Scientist: The target is a DUF2274 domain-containing protein from Pseudomonadota, possibly just one domain of it.

Its sequence is: MTKLKLGPLSDDKPVKLTVELPAQLYRSLVDYGRLLAEPGSPPVEPLRLIIPMLERFIATDRGFAKARRSCPAIREQVSRT

The starting design, an 80-residue minibinder, is: SEEDEEMIALTLTMRSIGGLSPPVLSARLVVYLALLAAGRNIERARRFARRMARRLSREARRIARRTFRRRVREIRRAAQ

Folding the sequences together gives this model.
């Protein structure tokens, strides 16, 4: 039986995060974005790099992955309701 | 001034990653960026993380401290 009137619940609201980072790191991201761009294309902006890098960092964090499997509270936090 | 490293404030708009709450996402971002900025200098990374965490909520700061300690332990184990 499908959900009633509520329909599919999208809980992926945008989240705003503000972080300060050292200027040297920002310049490194600018350089990295330039290396990612194909020749003749504009450089990839630093803001566009941070989210994929964070996603990769979280996905490759073996300590966190183990905690998710071993702890129902953490598993519930990852699961959608 | 020549005594403090210049900081740049960035605001990111993102969807939840892996179902993580905003405090958790913020904490992990701070730890990741601090370690990236400091290279292999753990004390420098700790200073960066502490400074970058000042704008976070109390909950996010607590999570960042715990996350930083865990990552340092993993780094030290990998160097053994």

What is the site like?

Colleague: It combines a target strand, Val15 to Pro22, with a largely hydrophobic helical surface that includes Leu47, Leu54, Phe57 and Ile58. The binder pairs its own strand with the target's and adds contacts from its loops and three helices. The structures are models, and every effect on binding comes from a computed assessment of the interface rather than an experiment.

Scientist: The first step is F48D/L56E. The binder's Phe48, in its second helix, rests on target Pro22, while its loop residue Leu56 grazes target Thr18. What happens?

Colleague: The variant scores below the starting design, which remains the current lead. The model cannot place it reliably, so there are no new contacts to read. Putting charges in two hydrophobic positions may disturb packing, but neither change can be blamed alone.

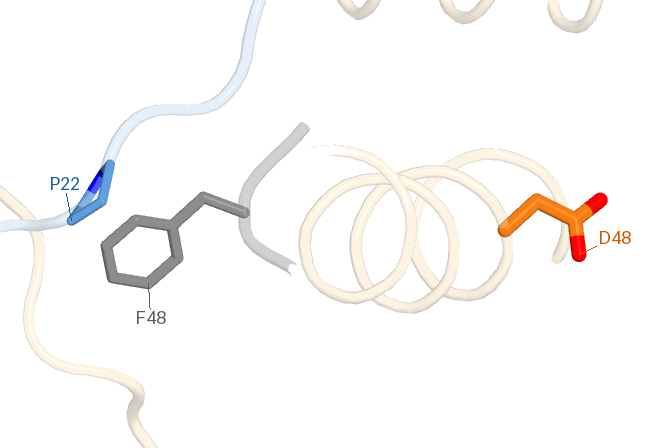
F48D near target Pro22, overlaid on the earlier pose, with the old side chain gray, the new one orange and target residues blue. These views use one predicted model apiece and draw its polar contacts as dashes; the description keeps to bonds found in a majority of the models.

Scientist: What about M7L? Met7, on the binder's strand, lies against target Glu20, Leu21 and Pro22.

Colleague: Predicted affinity decreases sharply, and no dependable pose emerges. Leucine is also hydrophobic, but its branched shape may fit poorly where flexible methionine lies along the target strand. That is only an inference.

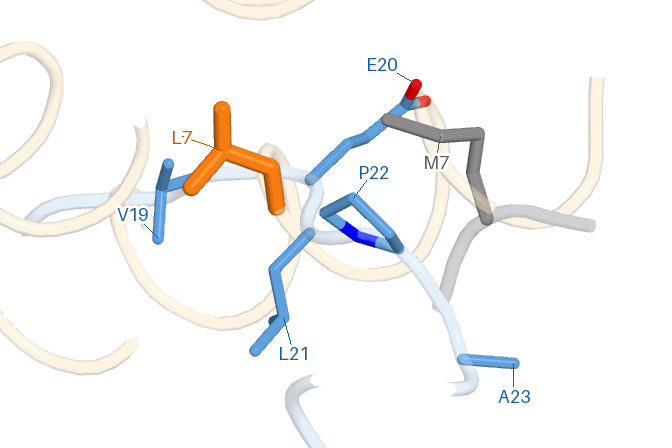
M7L overlaid on the earlier pose, beside target Glu20, Leu21 and Pro22.

Scientist: On the same binder strand, Ala9 only brushes target Val19 and Glu20. How does A9R do?

Colleague: The modelled interface improves, and this becomes the current lead. Arg9 lies against target Thr18 and forms a salt bridge with Glu20, so a long, positive side chain probably exploits an acid that alanine could hardly reach. The pose also shifts and rearranges other contacts, so the benefit may not be entirely local.

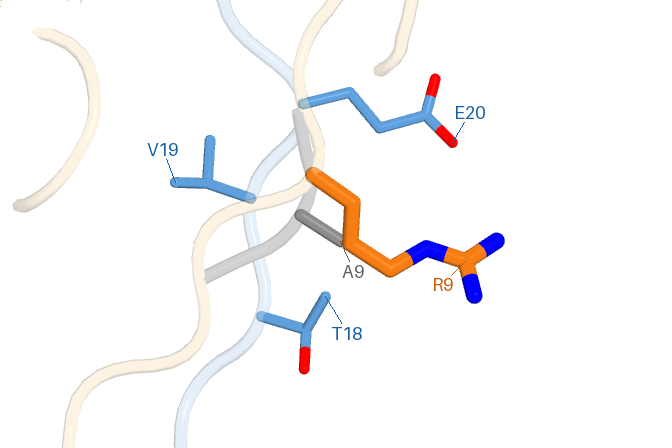
A9R with target Thr18, Val19 and Glu20.

Scientist: Next is G18F. Gly18 sits in a binder loop and has no lasting contact with the target.

Colleague: That design is much less likely to bind, by the model, and its placement is uncertain. Contacts don't explain the loss. Glycine permits backbone turns that other residues resist, so the loop may need that freedom, or simply lack room for a ring.

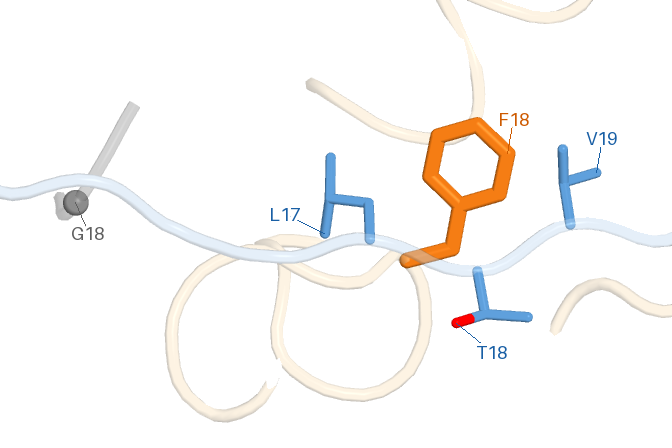
G18F superimposed on the earlier pose, with target Leu17, Thr18 and Val19.

Scientist: And R28F? Arg28, in the binder's first helix, touches target Ile58 and Asp61 and hydrogen-bonds to the Ile58 backbone.

Colleague: It scores far above the current lead and is carried forward with A9R. Phe28 still touches target Ile58 and Asp61, and adds Phe57 and Phe64 as the pose shifts. Despite the nearby acid, this patch is mostly hydrophobic, and burying a ring there probably outweighs the lost hydrogen bond.

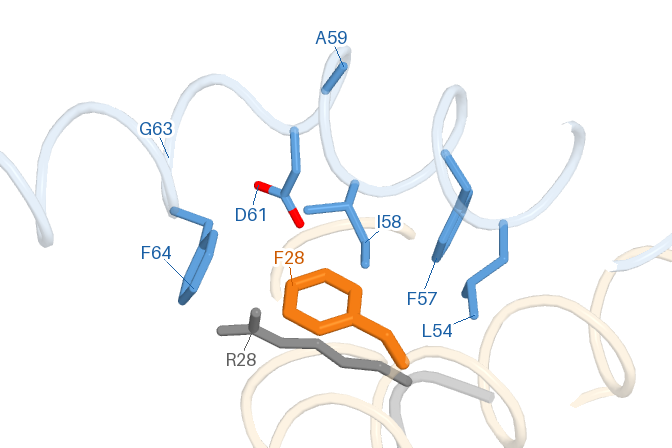
R28F among target Phe57, Ile58, Asp61 and Phe64.

Scientist: The binder's own Pro22, early in that helix, contacts target Val15. What does P22E do?

Colleague: Predicted affinity is essentially unchanged, so the change is not kept. Glu22 still meets target Val15, and binder Leu12 and Leu29 pick up target Leu17. The Val15 contact apparently doesn't require proline's ring.

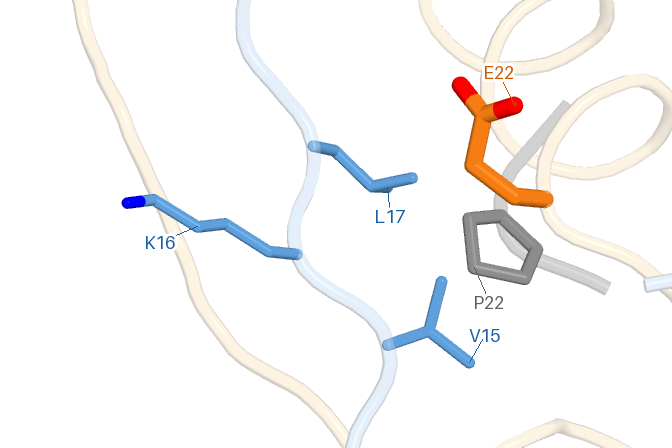
P22E beside target Val15, Lys16 and Leu17.

Scientist: Then comes M7W/F48L. Binder Met7 spans target Glu20 to Pro22, and binder Phe48 touches that same proline.

Colleague: The pair scores level with the current lead, which stays. Trp7 keeps methionine's contacts, while Leu48 hardly reaches target Pro22 and binder Ala37 loses it. Since tryptophan fits here, size alone seems unlikely to explain the M7L result, though a gain from one change could be masking a loss from the other.

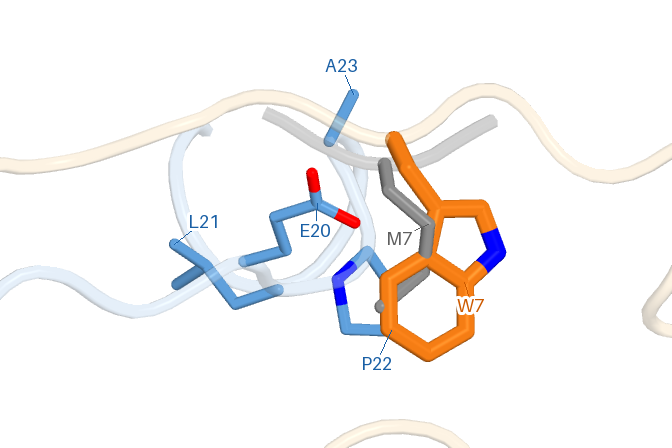
M7W against target Glu20, Leu21, Pro22 and Ala23.

Scientist: How about L33V? Leu33, in the binder's first helix, reaches target Val19, Leu21 and Leu25.

Colleague: The modelled interface deteriorates. Of those partners, Val33 retains only Leu21. Valine is probably too short to bridge the target's strand and the adjoining helix, and it is generally less comfortable in a helix than leucine.

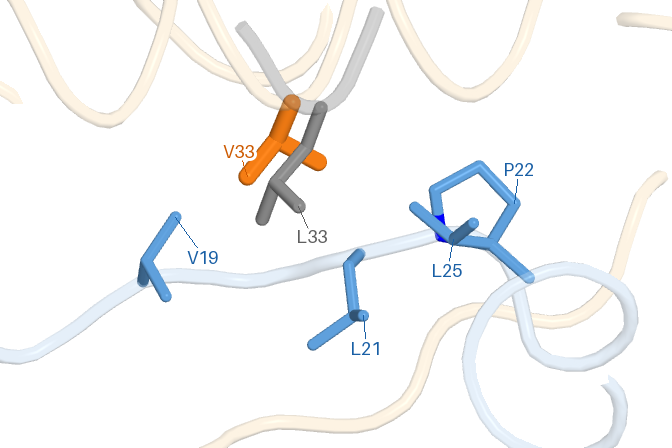
L33V with target Val19, Leu21 and Leu25.

Scientist: On the binder's strand, Met14 pairs its backbone with target Val15 and sets its side chain against Ile51 and Leu54. What follows from M14V?

Colleague: A large decrease in predicted affinity. Val14 keeps the backbone pairing and touches target Leu17 and Ile51, but misses Leu54. Binder Ile17 also loses target Leu54 and Ile58. Methionine's reach may help hold this whole stretch against the target helix.

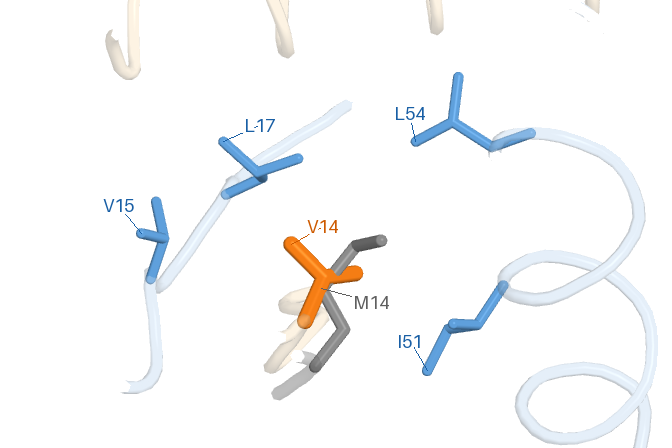
M14V near target Val15, Leu17, Ile51 and Leu54.

Scientist: What of I8V? Binder Ile8 makes a backbone hydrogen bond with target Leu21 and contacts Ala23 and Tyr26.

Colleague: It is about as likely to bind, by the model, and the current lead stands. Val8 preserves the backbone bond and the contact with target Ala23 but loses Tyr26, which suggests that this particular contact contributes little.

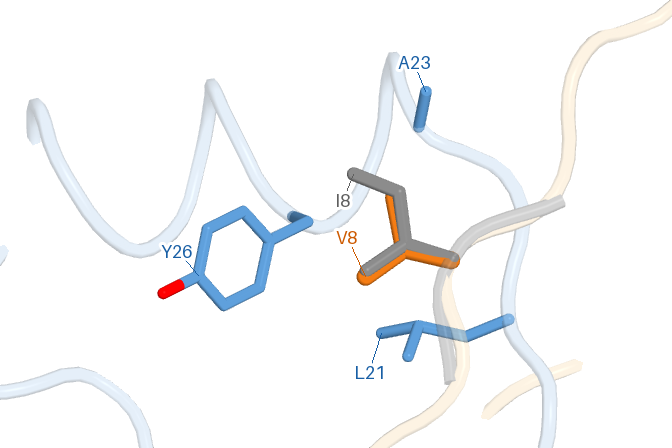
I8V with target Leu21, Ala23 and Tyr26.

Scientist: The next step is L20P/L29Y. Leu20, in a binder loop, touches target Ile58 and Phe64. Leu29, in the binder's first helix, touches target Val19 and Leu54.

Colleague: This scores far below the current lead, and the model finds no arrangement it trusts. Proline could distort the loop, and tyrosine could be too large or polar for the space between the target's strand and helix. This step cannot separate the two.

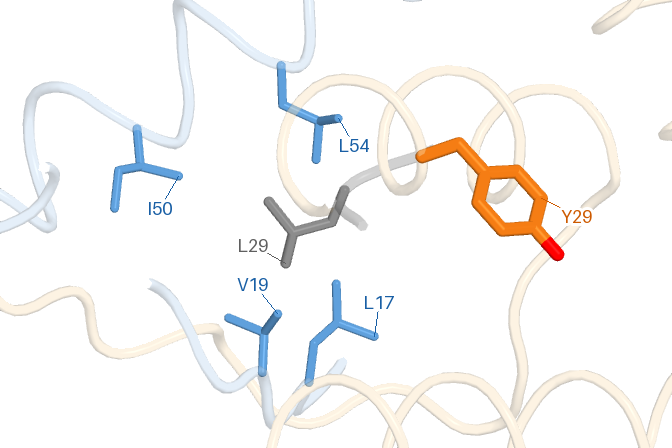
L29Y overlaid on the earlier pose, with target Leu17, Val19, Ile50 and Leu54.

Scientist: And L12F? Leu12, on the binder's strand, pairs with the backbone of target Leu17 and nestles against Leu47 and Ile50.

Colleague: The modelled interface holds roughly steady, and leucine stays. Phe12 keeps the pairing and target Leu47, exchanging Ile50 for packing against Leu17. Some neighboring contacts appear, while binder Leu10 loses target Leu47. The ring seems to be accommodated without net benefit.

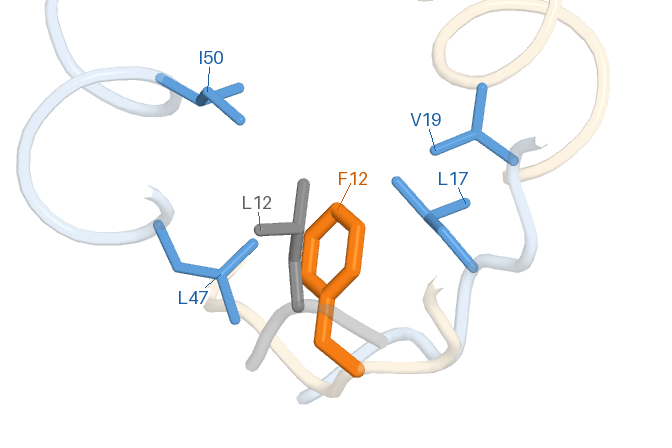
L12F among target Leu17, Val19, Leu47 and Ile50.

Scientist: What does L29P do on its own, where binder Leu29 bridges target Val19 and Leu54?

Colleague: By the model, binding becomes far less likely, with no reliable pose to inspect. Proline lacks the backbone hydrogen-bond donor that a helix needs, so it may bend the helix as well as removing leucine's packing. Together with the tyrosine-containing variant, this suggests a demanding position.

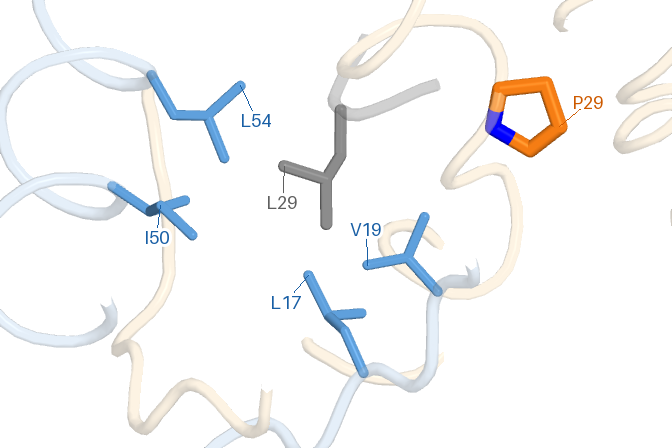
L29P superimposed on the earlier pose, near target Val19 and Leu54.

Scientist: Now L10G. Binder Leu10 pairs with the backbone of target Val19, and its side chain meets Leu21, Tyr26 and Leu47.

Colleague: Predicted affinity decreases. Gly10 keeps the backbone bond but has none of that side-chain packing. It probably leaves a hydrophobic gap and loosens the strand, and pairing alone doesn't appear to compensate.

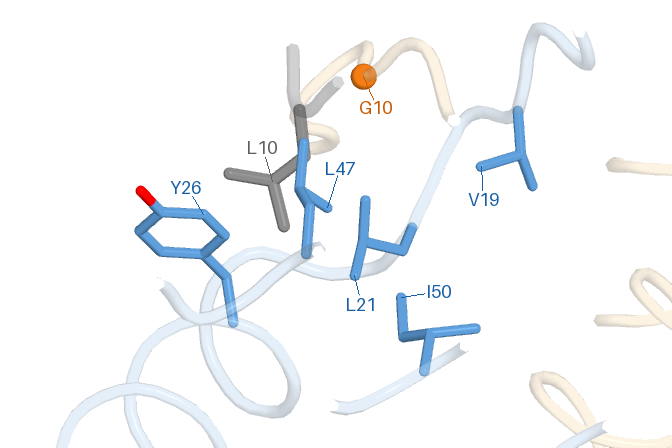
L10G with target Val19, Leu21, Tyr26 and Leu47.

Scientist: How does L12I/E74T fare? Binder Leu12 contacts target Leu47 and Ile50, and Glu74, in the binder's third helix, sits near the similarly charged target Asp61.

Colleague: It scores about the same and isn't adopted. Ile12 keeps its backbone bond and target Leu47, trading Ile50 for Ile51, while Thr74 makes no persistent contact. Removing the like charge brings no evident gain, unless the two changes offset each other.

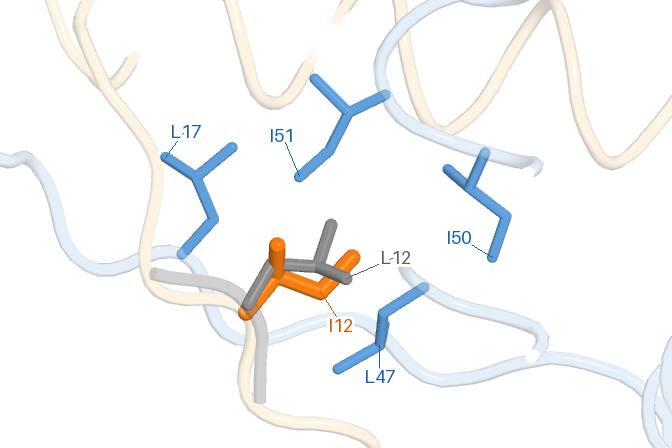
L12I beside target Leu17, Leu47, Ile50 and Ile51.

Scientist: What about R71I/E74R, both in that third helix? Binder Arg71 lies against target Phe57 and Asp61, and Glu74 is again near that aspartate.

Colleague: The modelled interface deteriorates markedly. Ile71 keeps only target Phe57, and Arg74 merely skims Thr60 through Gly63, forming no salt bridge. Losing Arg71 beside the acid may be the cost, or Arg74 may be unfavorable in an already arginine-rich helix. Neither explanation is isolated.

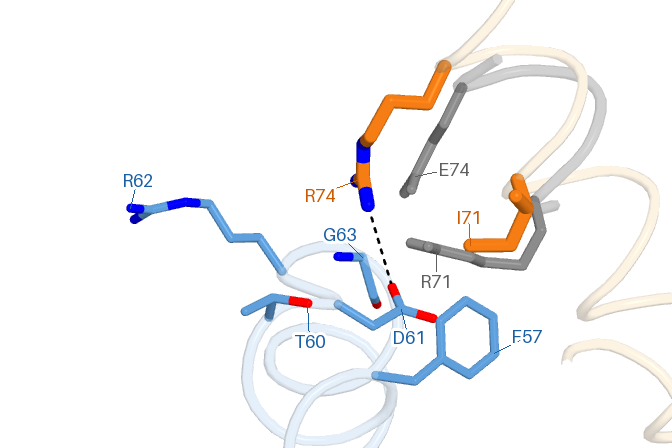
R71I/E74R with target Phe57, Thr60, Asp61, Arg62 and Gly63.

Scientist: Then F28A. Binder Phe28 currently touches target Phe57, Ile58, Asp61 and Phe64.

Colleague: The variant scores below the current lead. Ala28 still contacts target Ile58 and Phe64 but loses Phe57 and Asp61. This suggests that the ring itself contributes, and that R28F does more than remove an arginine.

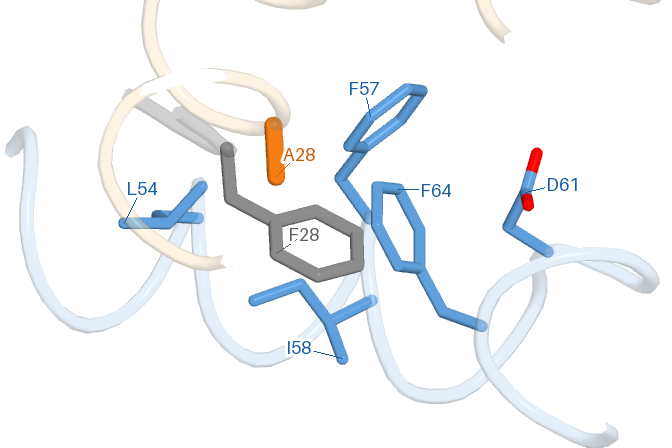
F28A among target Phe57, Ile58, Asp61 and Phe64.

Scientist: In the binder's second helix, Met52 rests on target Glu20 and Leu21. What happens with M52L?

Colleague: The design is less likely to bind, by the model. Leu52 touches target Glu20 but no longer Leu21. The longer, unbranched methionine probably reaches across the strand more easily.

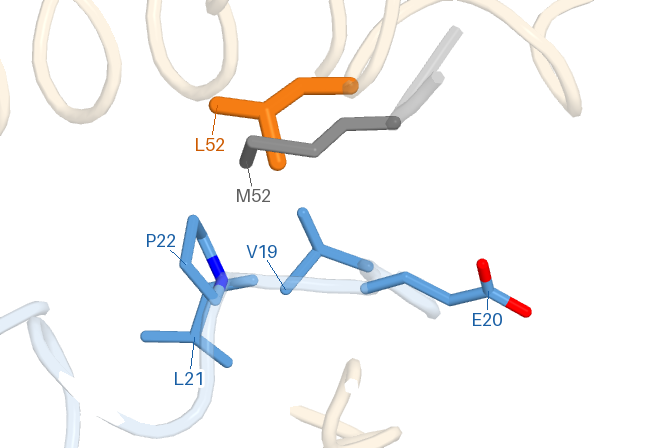
M52L beside target Val19, Glu20, Leu21 and Pro22.

Scientist: And E6P/Y32L? Glu6, in the loop before the binder's strand, touches target Ala23 and hydrogen-bonds to it backbone to backbone. Tyr32, in the binder's first helix, lies on target Met53 and Phe57.

Colleague: Predicted affinity increases, making this the current lead. Pro6 keeps the backbone bond without the packing, and Leu32 adds target Leu54 to Met53 and Phe57. Leucine may fit that hydrophobic surface more closely, and proline may steady the entry to the strand, but the credit belongs to the pair.

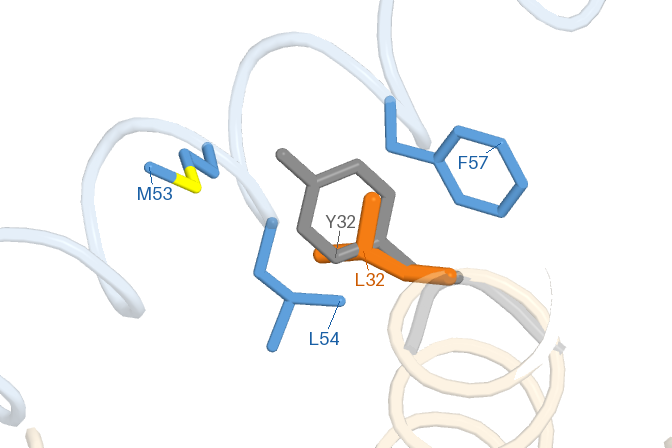
Y32L with target Met53, Leu54 and Phe57.

Scientist: Which design is best overall?

Colleague: The one carrying E6P/A9R/R28F/Y32L. It scores far above the start, and its interface is predicted with confidence.

Its sequence is: SEEDEPMIRLTLTMRSIGGLSPPVLSAFLVVLLALLAAGRNIERARRFARRMARRLSREARRIARRTFRRRVREIRRAAQ

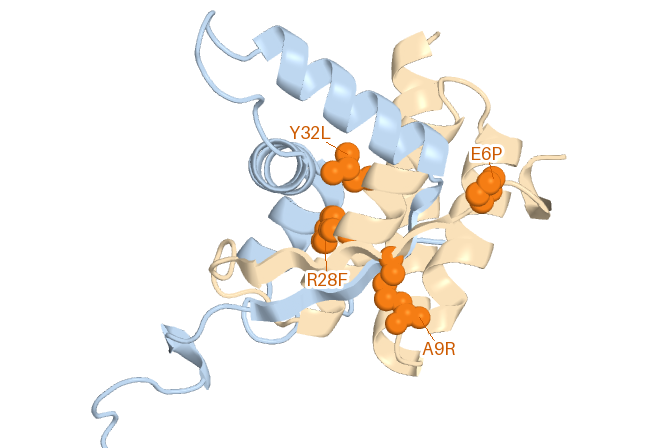
The whole final complex, with the target pale blue, the binder pale orange and side chains that differ from the start as orange spheres.

Scientist: So what does this target want from a binder?

Colleague: The predictions favor a strand that pairs with the target's Val15 to Leu21 and backs that pairing with hydrophobic side chains, notably leucine at binder position 10 and a long methionine at 14. Positions 8 and 12 tolerate the other hydrophobic residues tried. Arginine is favored over alanine at 9, although in the final model it touches target Thr18 without the earlier salt bridge.

On the binder's first helix, they favor an aromatic ring at 28 against target Phe57, Ile58 and Phe64, and leucines at 29 and 33. Leucine at 32 is favored together with proline at 6. Elsewhere, binder Met52 reaches across the target strand, while binder Arg55 and Arg70 form salt bridges with target Glu20 and Asp61 respectively, though no step tests those two arginines.

The model disfavors shortening binder positions 10, 14, 28 or 33, swapping methionine for leucine at 7 or 52, putting phenylalanine in place of Gly18, and introducing proline at 29. F48D/L56E, L20P/L29Y and R71I/E74R are disfavored as pairs. Across this site, predicted binding appears to depend on a side chain's reach and shape as well as its hydrophobicity.